The nanobody covered a mostly helical face of a winged helix-turn-helix domain-containing protein from Alicyclobacillus acidiphilus, along with a loop near the target's N-terminus. This surface mixed aromatic and aliphatic side chains with charged ones.

Target sequence: MRLQMLLSAEKIYLSPSIYVDCDRQDLVKDKLRLSLSRVQYRLLYRLLVELGHPVPNKVLINFVWGEELCSLNGLYICVHRIRKMIEADVRHPKHLIPVKGLGYMLCSTYPGRSFSSASG

Starting nanobody: QVQLVESGGGLVQAGGSLRLSCAASGSVSSILIVGWYRQAPGKQRDFLAVIFNDGTTKYADSVKGRFTISRDNAKNTAYLQMNSLKVEDTAVYYCAAITRYNLGNPYWGQGTQVTVSS

Predicted complex (target, then binder):
């Protein structure tokens, strides 16, 4: 949420053991720091801005790669690679959710994040 | 590098309107988000509005319905249309930009003063 304010540098938890480190622009899972490519971090950033809400494919592609439509396959590859890092089972994602006919949604199971987003 | 220059500030009567401009130069094709903030004397800098390169906008509750952010991509300029101005809107107004290369670490303009008189 603080990322939407353009000044925020913080950790955003997807679960108690998984967070995006916005200061370092990487991911931590089970205390292991995992590198993100620039493309992967841009995709996560745009999804984090709308945490818990769907973002259309074309919005994601535009944010990550710009105006060109040829990046749809690139989006699928990028989503798959992120899922391999954060999902227990990539076939049944809990965090990076497909939204049929629209795009993707990033979801948190971390109680503090849910409280921040929901109780305003 | 990106440079931002705000303009359009000044003295305006309460209930009036003002349009601020934020002209960007430098590596402008990499800009993903442009935002408007303000800071009154003795207070912290407050978020007002953002516009994404895809046209998505978000507003602070305090200005929703009164302020509108927009952009003209041909001029590399973002605007903040401010209507129904109140004395409480008196502040220095800043624009900020985030690029593909500096997510979370914006470039800032130098600010433009807006003074709303009763």
């Amino acid at each position: 949420m603080r990322l939407q304010m353009l000044l925020s540098a913080e950790k955003i938890y997807l679960s108690p053991s998984i967070y995006v480190d916005c200061d370092r622009q990487d991911l931590v899972k089970d205390k292991l720091r995992l590198s993100l490519s620039r493309v992967q971090y841009r995709l996560l950033y745009r999804l984090l801005v709308e945490l818990g809400h769907p973002v259309p494919n074309k919005v994601l592609i535009n944010f990550v790669w710009g105006e060109e439509l040829c990046s749809l396959n690139g989006l699928y590859i990028c989503v798959h690679r992120i899922r391999k890092m954060i999902e227990a089972d990539v076939r049944h994602p809990k965090h990076l959710i497909p939204v049929k006919g629209l795009g993707y949604m990033l979801c948190s199971t971390y109680p503090g994040r849910s409280f921040s987003s929901a109780s305003g | 590098q990106v440079q931002l220059v705000e303009s359009g500030g000044g003295l305006v009567q309460a209930g009036g309107s003002l349009r601020l401009s934020c002209a960007a130069s430098g590596s402008v094709s990499s800009i993903l988000i442009v935002g408007w903030y303000r800071q009154a004397p003795g207070k912290q800098r407050d978020f007002l509005a953002v516009i994404f390169n895809d046209g998505t906008t978000k507003y602070a509750d305090s200005v929703k319905g009164r302020f509108t952010i927009s952009r003209d991509n041909a001029k590399n300029t973002a605007y903040l249309q401010m209507n129904s101005l109140k004395v409480e809107d008196t502040a220095v107004y800043y624009c900020a930009a985030i690029t593909r290369y500096n997510l979370g670490n914006p470039y800032w303009g130098q600010g433009t003063q807006v003074t709303v008189s009763s």

All structures here were computed, and the outcomes reflect predictions rather than measured affinities. Numbering runs sequentially along each chain, with no antibody scheme. Each variant made one swap in the template, meaning the best nanobody up to that point.

## Variant 1: F52W

F52, in the binder's CDR2, lay against target R46, V49 and F63. With tryptophan there, the design ranked far lower and could not be placed reliably on the target. The larger double ring may have been too bulky for the space.

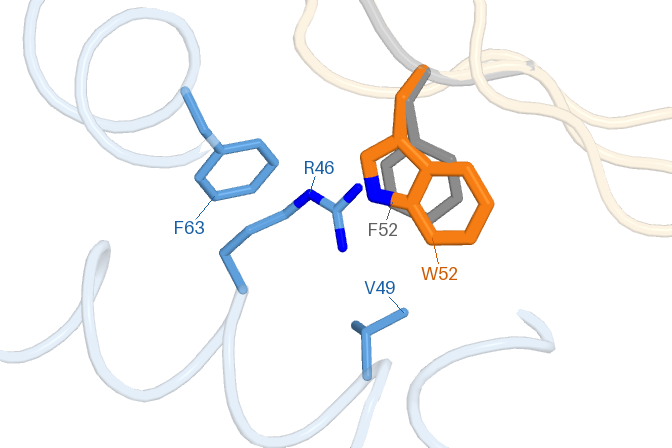
F52W overlaid on the template's pose near target R46, V49 and F63, with the old side chain gray, the new one orange and target residues blue. In every panel, a dashed line is a polar contact in that particular model; a bond that most other predictions lack is treated as absent in the text.

## Variant 2: D54A

CDR2's D54 formed a salt bridge with target R46 and touched target V59. Replacing it with alanine was expected to hurt badly, and no dependable binding mode emerged. The swap removed this template's only acidic partner for R46, a plausible cause.

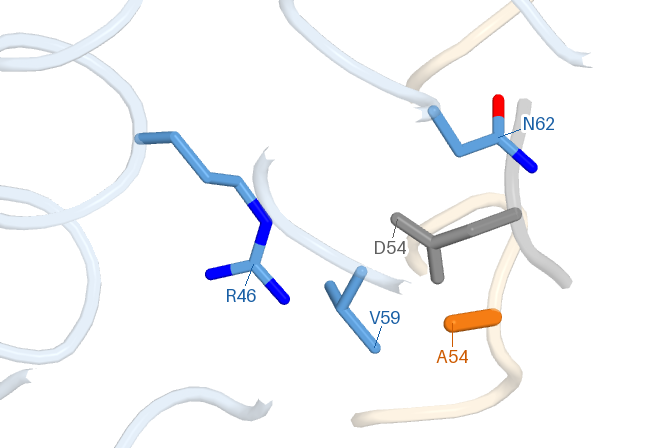
D54A beside target R46, V59 and N62.

## Variant 3: Y101E

In CDR3, Y101 rested against target R38. The glutamate variant ranked about level, so the template stayed.

E101 made no lasting contact, even though its charge might have suited an arginine. In the framework, binder Y37 and R45 gained contacts around target L3 and Q4, while binder V50 left target L6. The tyrosine's contact was apparently dispensable.

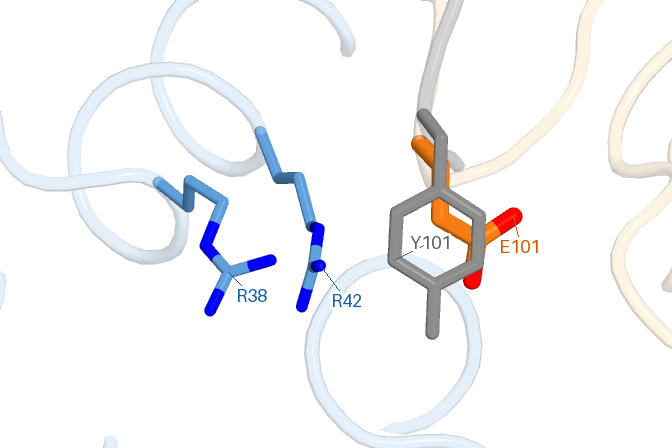
Y101E with target R38 and R42.

## Variant 4: G104E

G104 in CDR3 only grazed target L6, L7, S8 and Y45. Glutamate dropped the design far down the ranking and left its placement uncertain. Light contact need not mean spare room: glycine may have allowed a close approach, or a backbone bend that other residues resist.

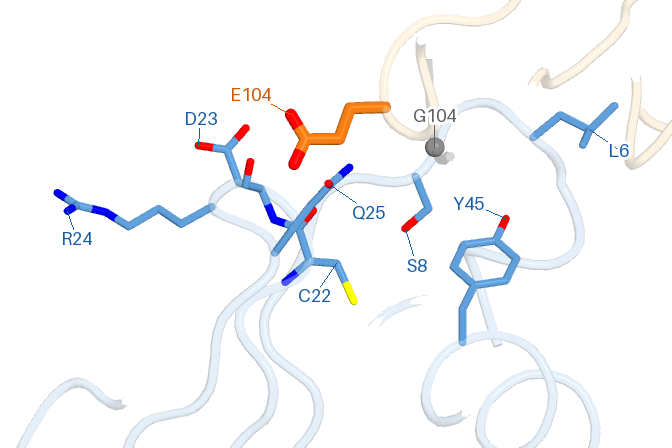
G104E overlaid on the template's pose near target L6, S8, Q25 and Y45.

## Variant 5: R100N

CDR3's R100 lay against target R42, despite their like charges, and hydrogen-bonded to the backbone of target N62. Asparagine ranked much lower.

N100 hydrogen-bonded to R42, but the backbone bond was gone and the binder shifted. Its framework gained contacts at target L3 and L7, while its V50 and N53 lost theirs with target L6 and N62. Arginine's reach probably mattered more than any repulsion.

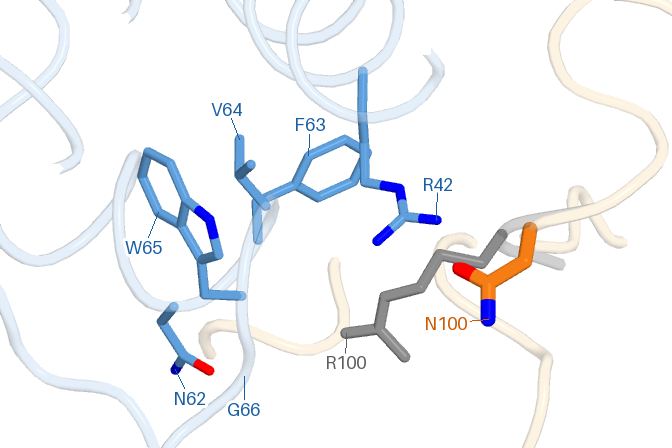
R100N near target R42, N62 and F63.

## Variant 6: N53D

N53, in CDR2, hydrogen-bonded to target N62. The swap to aspartate was expected to help, and this variant became the template.

D53 formed a salt bridge with target R46, and the pose shifted, bringing binder F52 against target E50. Aspartate is nearly the same shape as asparagine, so the gain likely came from its negative charge meeting the arginine.

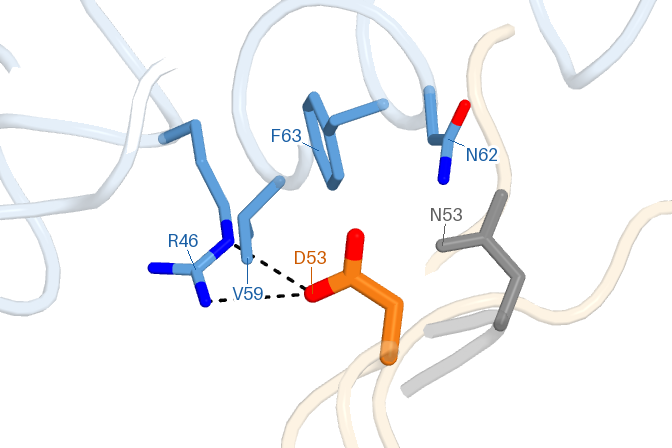
N53D with target R46, V59, N62 and F63.

## Variant 7: R100Q

In the new template, binder R100 still lay along target R42 and hydrogen-bonded to the backbone of both target N62 and F63. Glutamine ranked far lower, with no trustworthy pose. Though longer than asparagine, it presumably could not replace arginine's extended, positively charged set of hydrogen-bond donors.

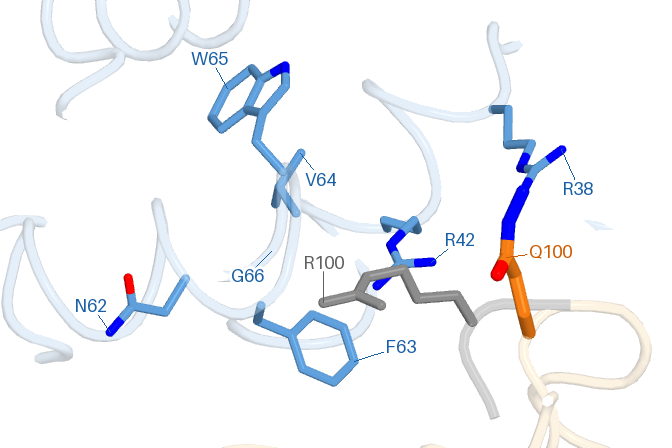
R100Q near target R42, N62 and F63.

## Variant 8: N102Q

CDR3's N102 had no persistent contact with the target. Lengthening it to glutamine was predicted to hurt severely, and the complex became uncertain. The contacts did not explain this, although asparagine may have helped shape the loop.

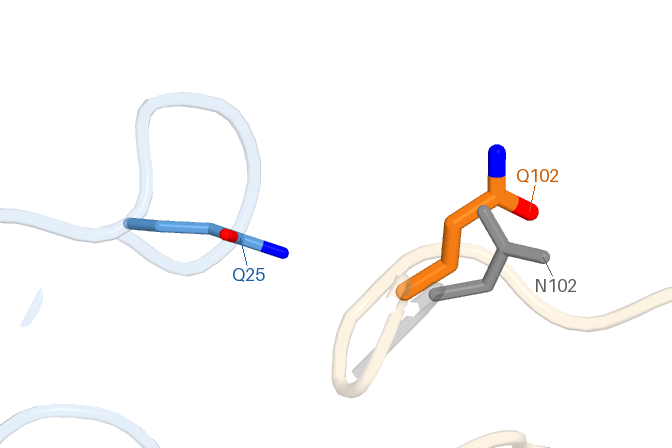
N102Q overlaid on the template's pose near target Q25.

## Variant 9: L103A

L103 in CDR3 nestled among target Y41, R42, Y45 and F63, with its backbone hydrogen-bonded to target Q25. Trimming it to alanine sent the design far lower, without a reliable fit. A methyl group probably filled too little of this largely aromatic pocket.

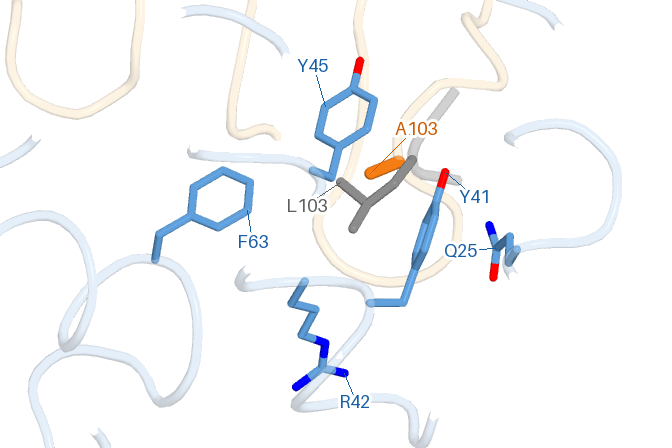
L103A overlaid on the template's pose among target Q25, Y41, R42, Y45 and F63.

## Variant 10: L32S

L32, in CDR1, leaned on target F63. The serine variant ranked far below the template.

S32 still touched F63, but the binder moved. Its D53 lost the salt bridge to target R46, its F52 traded target E50 for F63, and its L103 left F63. New contacts from binder I33 and R100 did not compensate. Leucine's nonpolar bulk may have held the neighbouring loops in position.

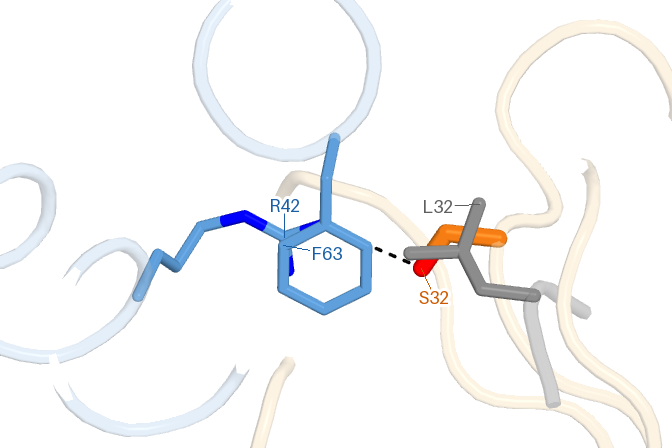
L32S beside target R42 and F63.

## Variant 11: G104D

Binder G104 brushed target L7, S8 and Y45 in this template. Aspartate was expected to hurt heavily and yielded no convincing pose. As with glutamate, crowding or backbone strain could have been responsible. Both replacements were acidic, so size and charge could not be separated.

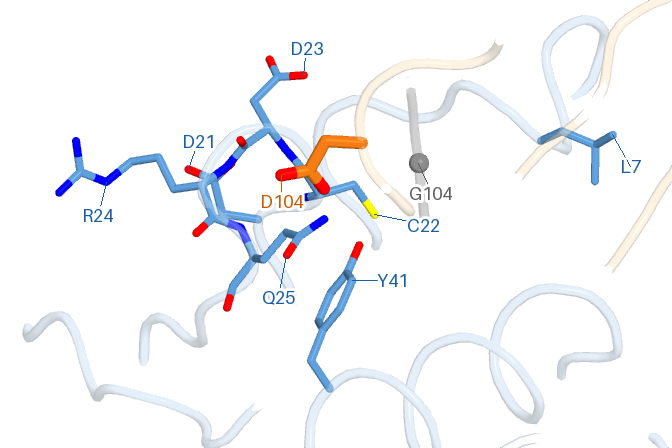
G104D overlaid on the template's pose near target L7, D21, D23 and Q25.

## Variant 12: L103Y

This swap put tyrosine where the binder's leucine met target Y41, R42, Y45 and F63. The result ranked much lower, and the docking was unreliable. Aromatic neighbours can welcome another ring, but this pocket may have been too tight for one.

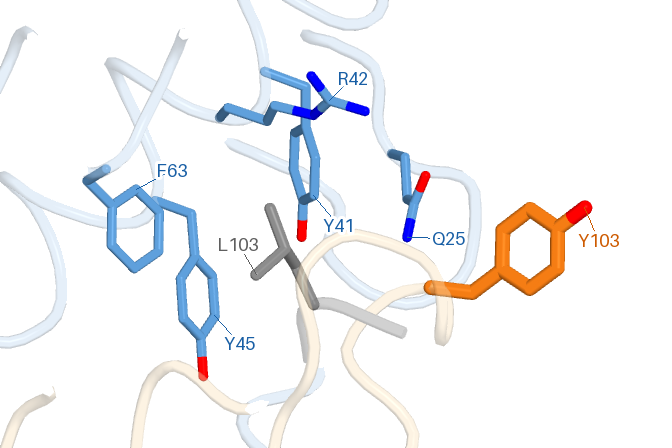
L103Y overlaid on the template's pose among target Q25, Y41, R42, Y45 and F63.

## Variant 13: L103S

Serine next replaced the same CDR3 leucine, beside target Y41, R42, Y45 and F63. It ranked far lower, with no settled placement. Being small and polar, it would offer the rings little. Together, the swaps here suggested a pocket selective for both size and nonpolar character.

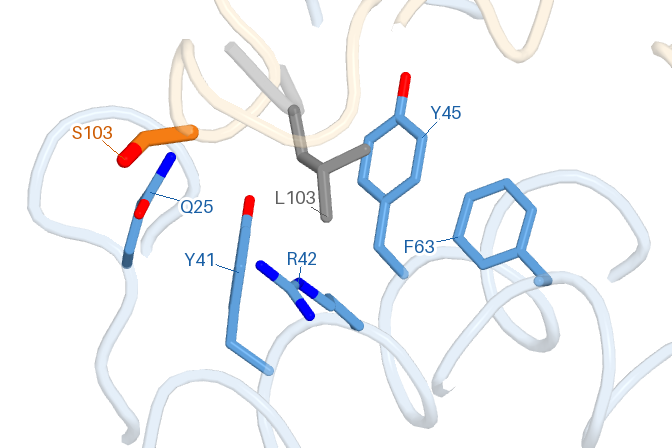
L103S overlaid on the template's pose among target Q25, Y41, R42, Y45 and F63.

## Variant 14: P106R

P106 in CDR3 sat against target L7 and S8. Arginine was expected to do considerable harm, and the binder's position became doubtful. Losing proline's rigidity, or setting a long charged chain beside a leucine, could account for that.

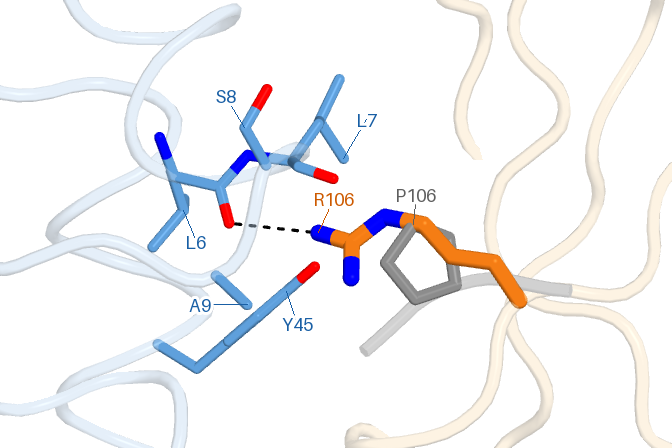
P106R near target L6, L7, S8 and Y45.

## Variant 15: R100T

Threonine replaced the binder arginine that ran past target R42 to the backbone of N62 and F63. The ranking fell steeply, and no credible pose was found. A short, branched side chain was unlikely to span that distance, consistent with the asparagine and glutamine results.

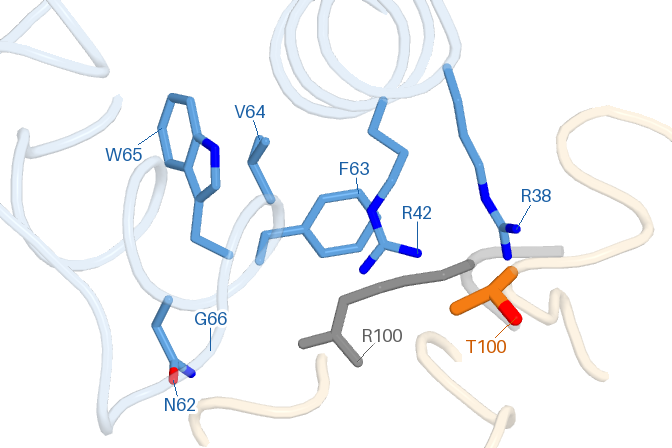
R100T near target R42, N62 and F63.

## Variant 16: D54G

Binder D54 still paired with target R46 and touched target V59. With glycine in its place, the design ranked higher and became the template.

G54 only skimmed those two residues. The pose shifted, and binder T56 gained a hydrogen bond to target E50, while binder V50 and P106 lost contact with target L6 and L7, respectively.

Unlike in the D54A variant, D53 was now available to pair with R46, which may have made the second acid expendable. Glycine might also have eased the CDR2 turn. Since alanine and glycine were tried in different templates, those explanations remained entangled.

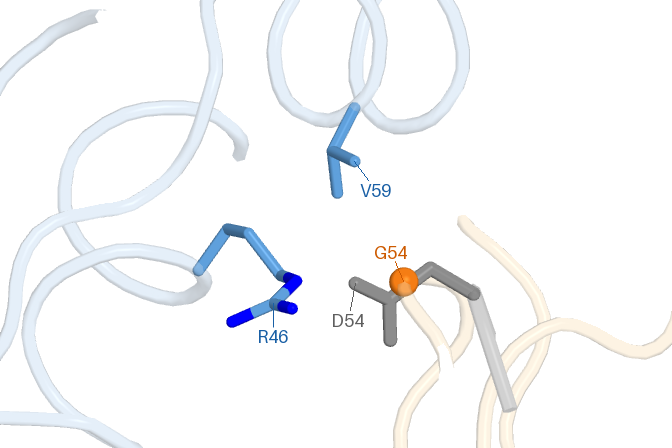
D54G beside target R46 and V59.

## Variant 17: F52M

CDR2's F52 now rested on target R46, V49 and E50. Methionine ranked lower, so phenylalanine stayed.

M52 touched the same residues, and binder T56 gained a packing contact with target E50, so the contacts alone did not explain the drop. A flat, rigid ring may have fitted better than a flexible chain, provided it was smaller than tryptophan's.

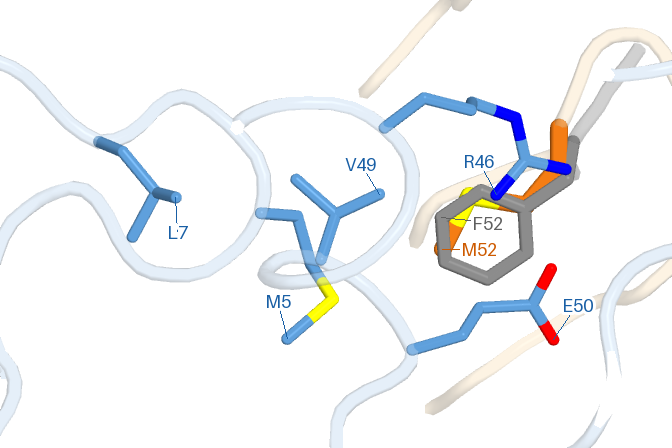
F52M with target R46, V49 and E50.

## The resulting design

The best design carried N53D and D54G. It ranked far higher than the starting nanobody, and its interface was predicted with confidence.

Final nanobody: QVQLVESGGGLVQAGGSLRLSCAASGSVSSILIVGWYRQAPGKQRDFLAVIFDGGTTKYADSVKGRFTISRDNAKNTAYLQMNSLKVEDTAVYYCAAITRYNLGNPYWGQGTQVTVSS

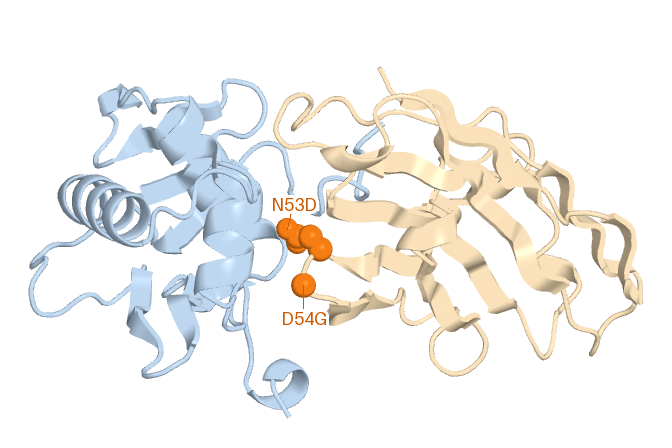
The whole final complex, with the target pale blue, the binder pale orange and side chains that differ from the start as orange spheres.

## What this target wants

In CDR3, the predictions favored leucine at 103 for the pocket formed by target Y41, R42, Y45 and F63, and arginine at 100 to reach the target backbone at N62 and F63. Leucine at 32 in CDR1 covered target F63 as well.

In CDR2, they favored phenylalanine at 52 against target R46, V49 and E50, and aspartate at 53 to pair with R46. With that acid present, glycine was preferred at 54, and T56 hydrogen-bonded to target E50. Binder I33, Y37 and I98 added contacts with target F63, M5 and L6, but were never varied.

The predictions argued against leaving target R46 without an acidic partner, resizing binder 52 or 103, shortening 100, or putting serine at 32 or an acid at 104. Binder N102 and P106 also seemed best left alone, whereas 101 tolerated glutamate without any expected gain.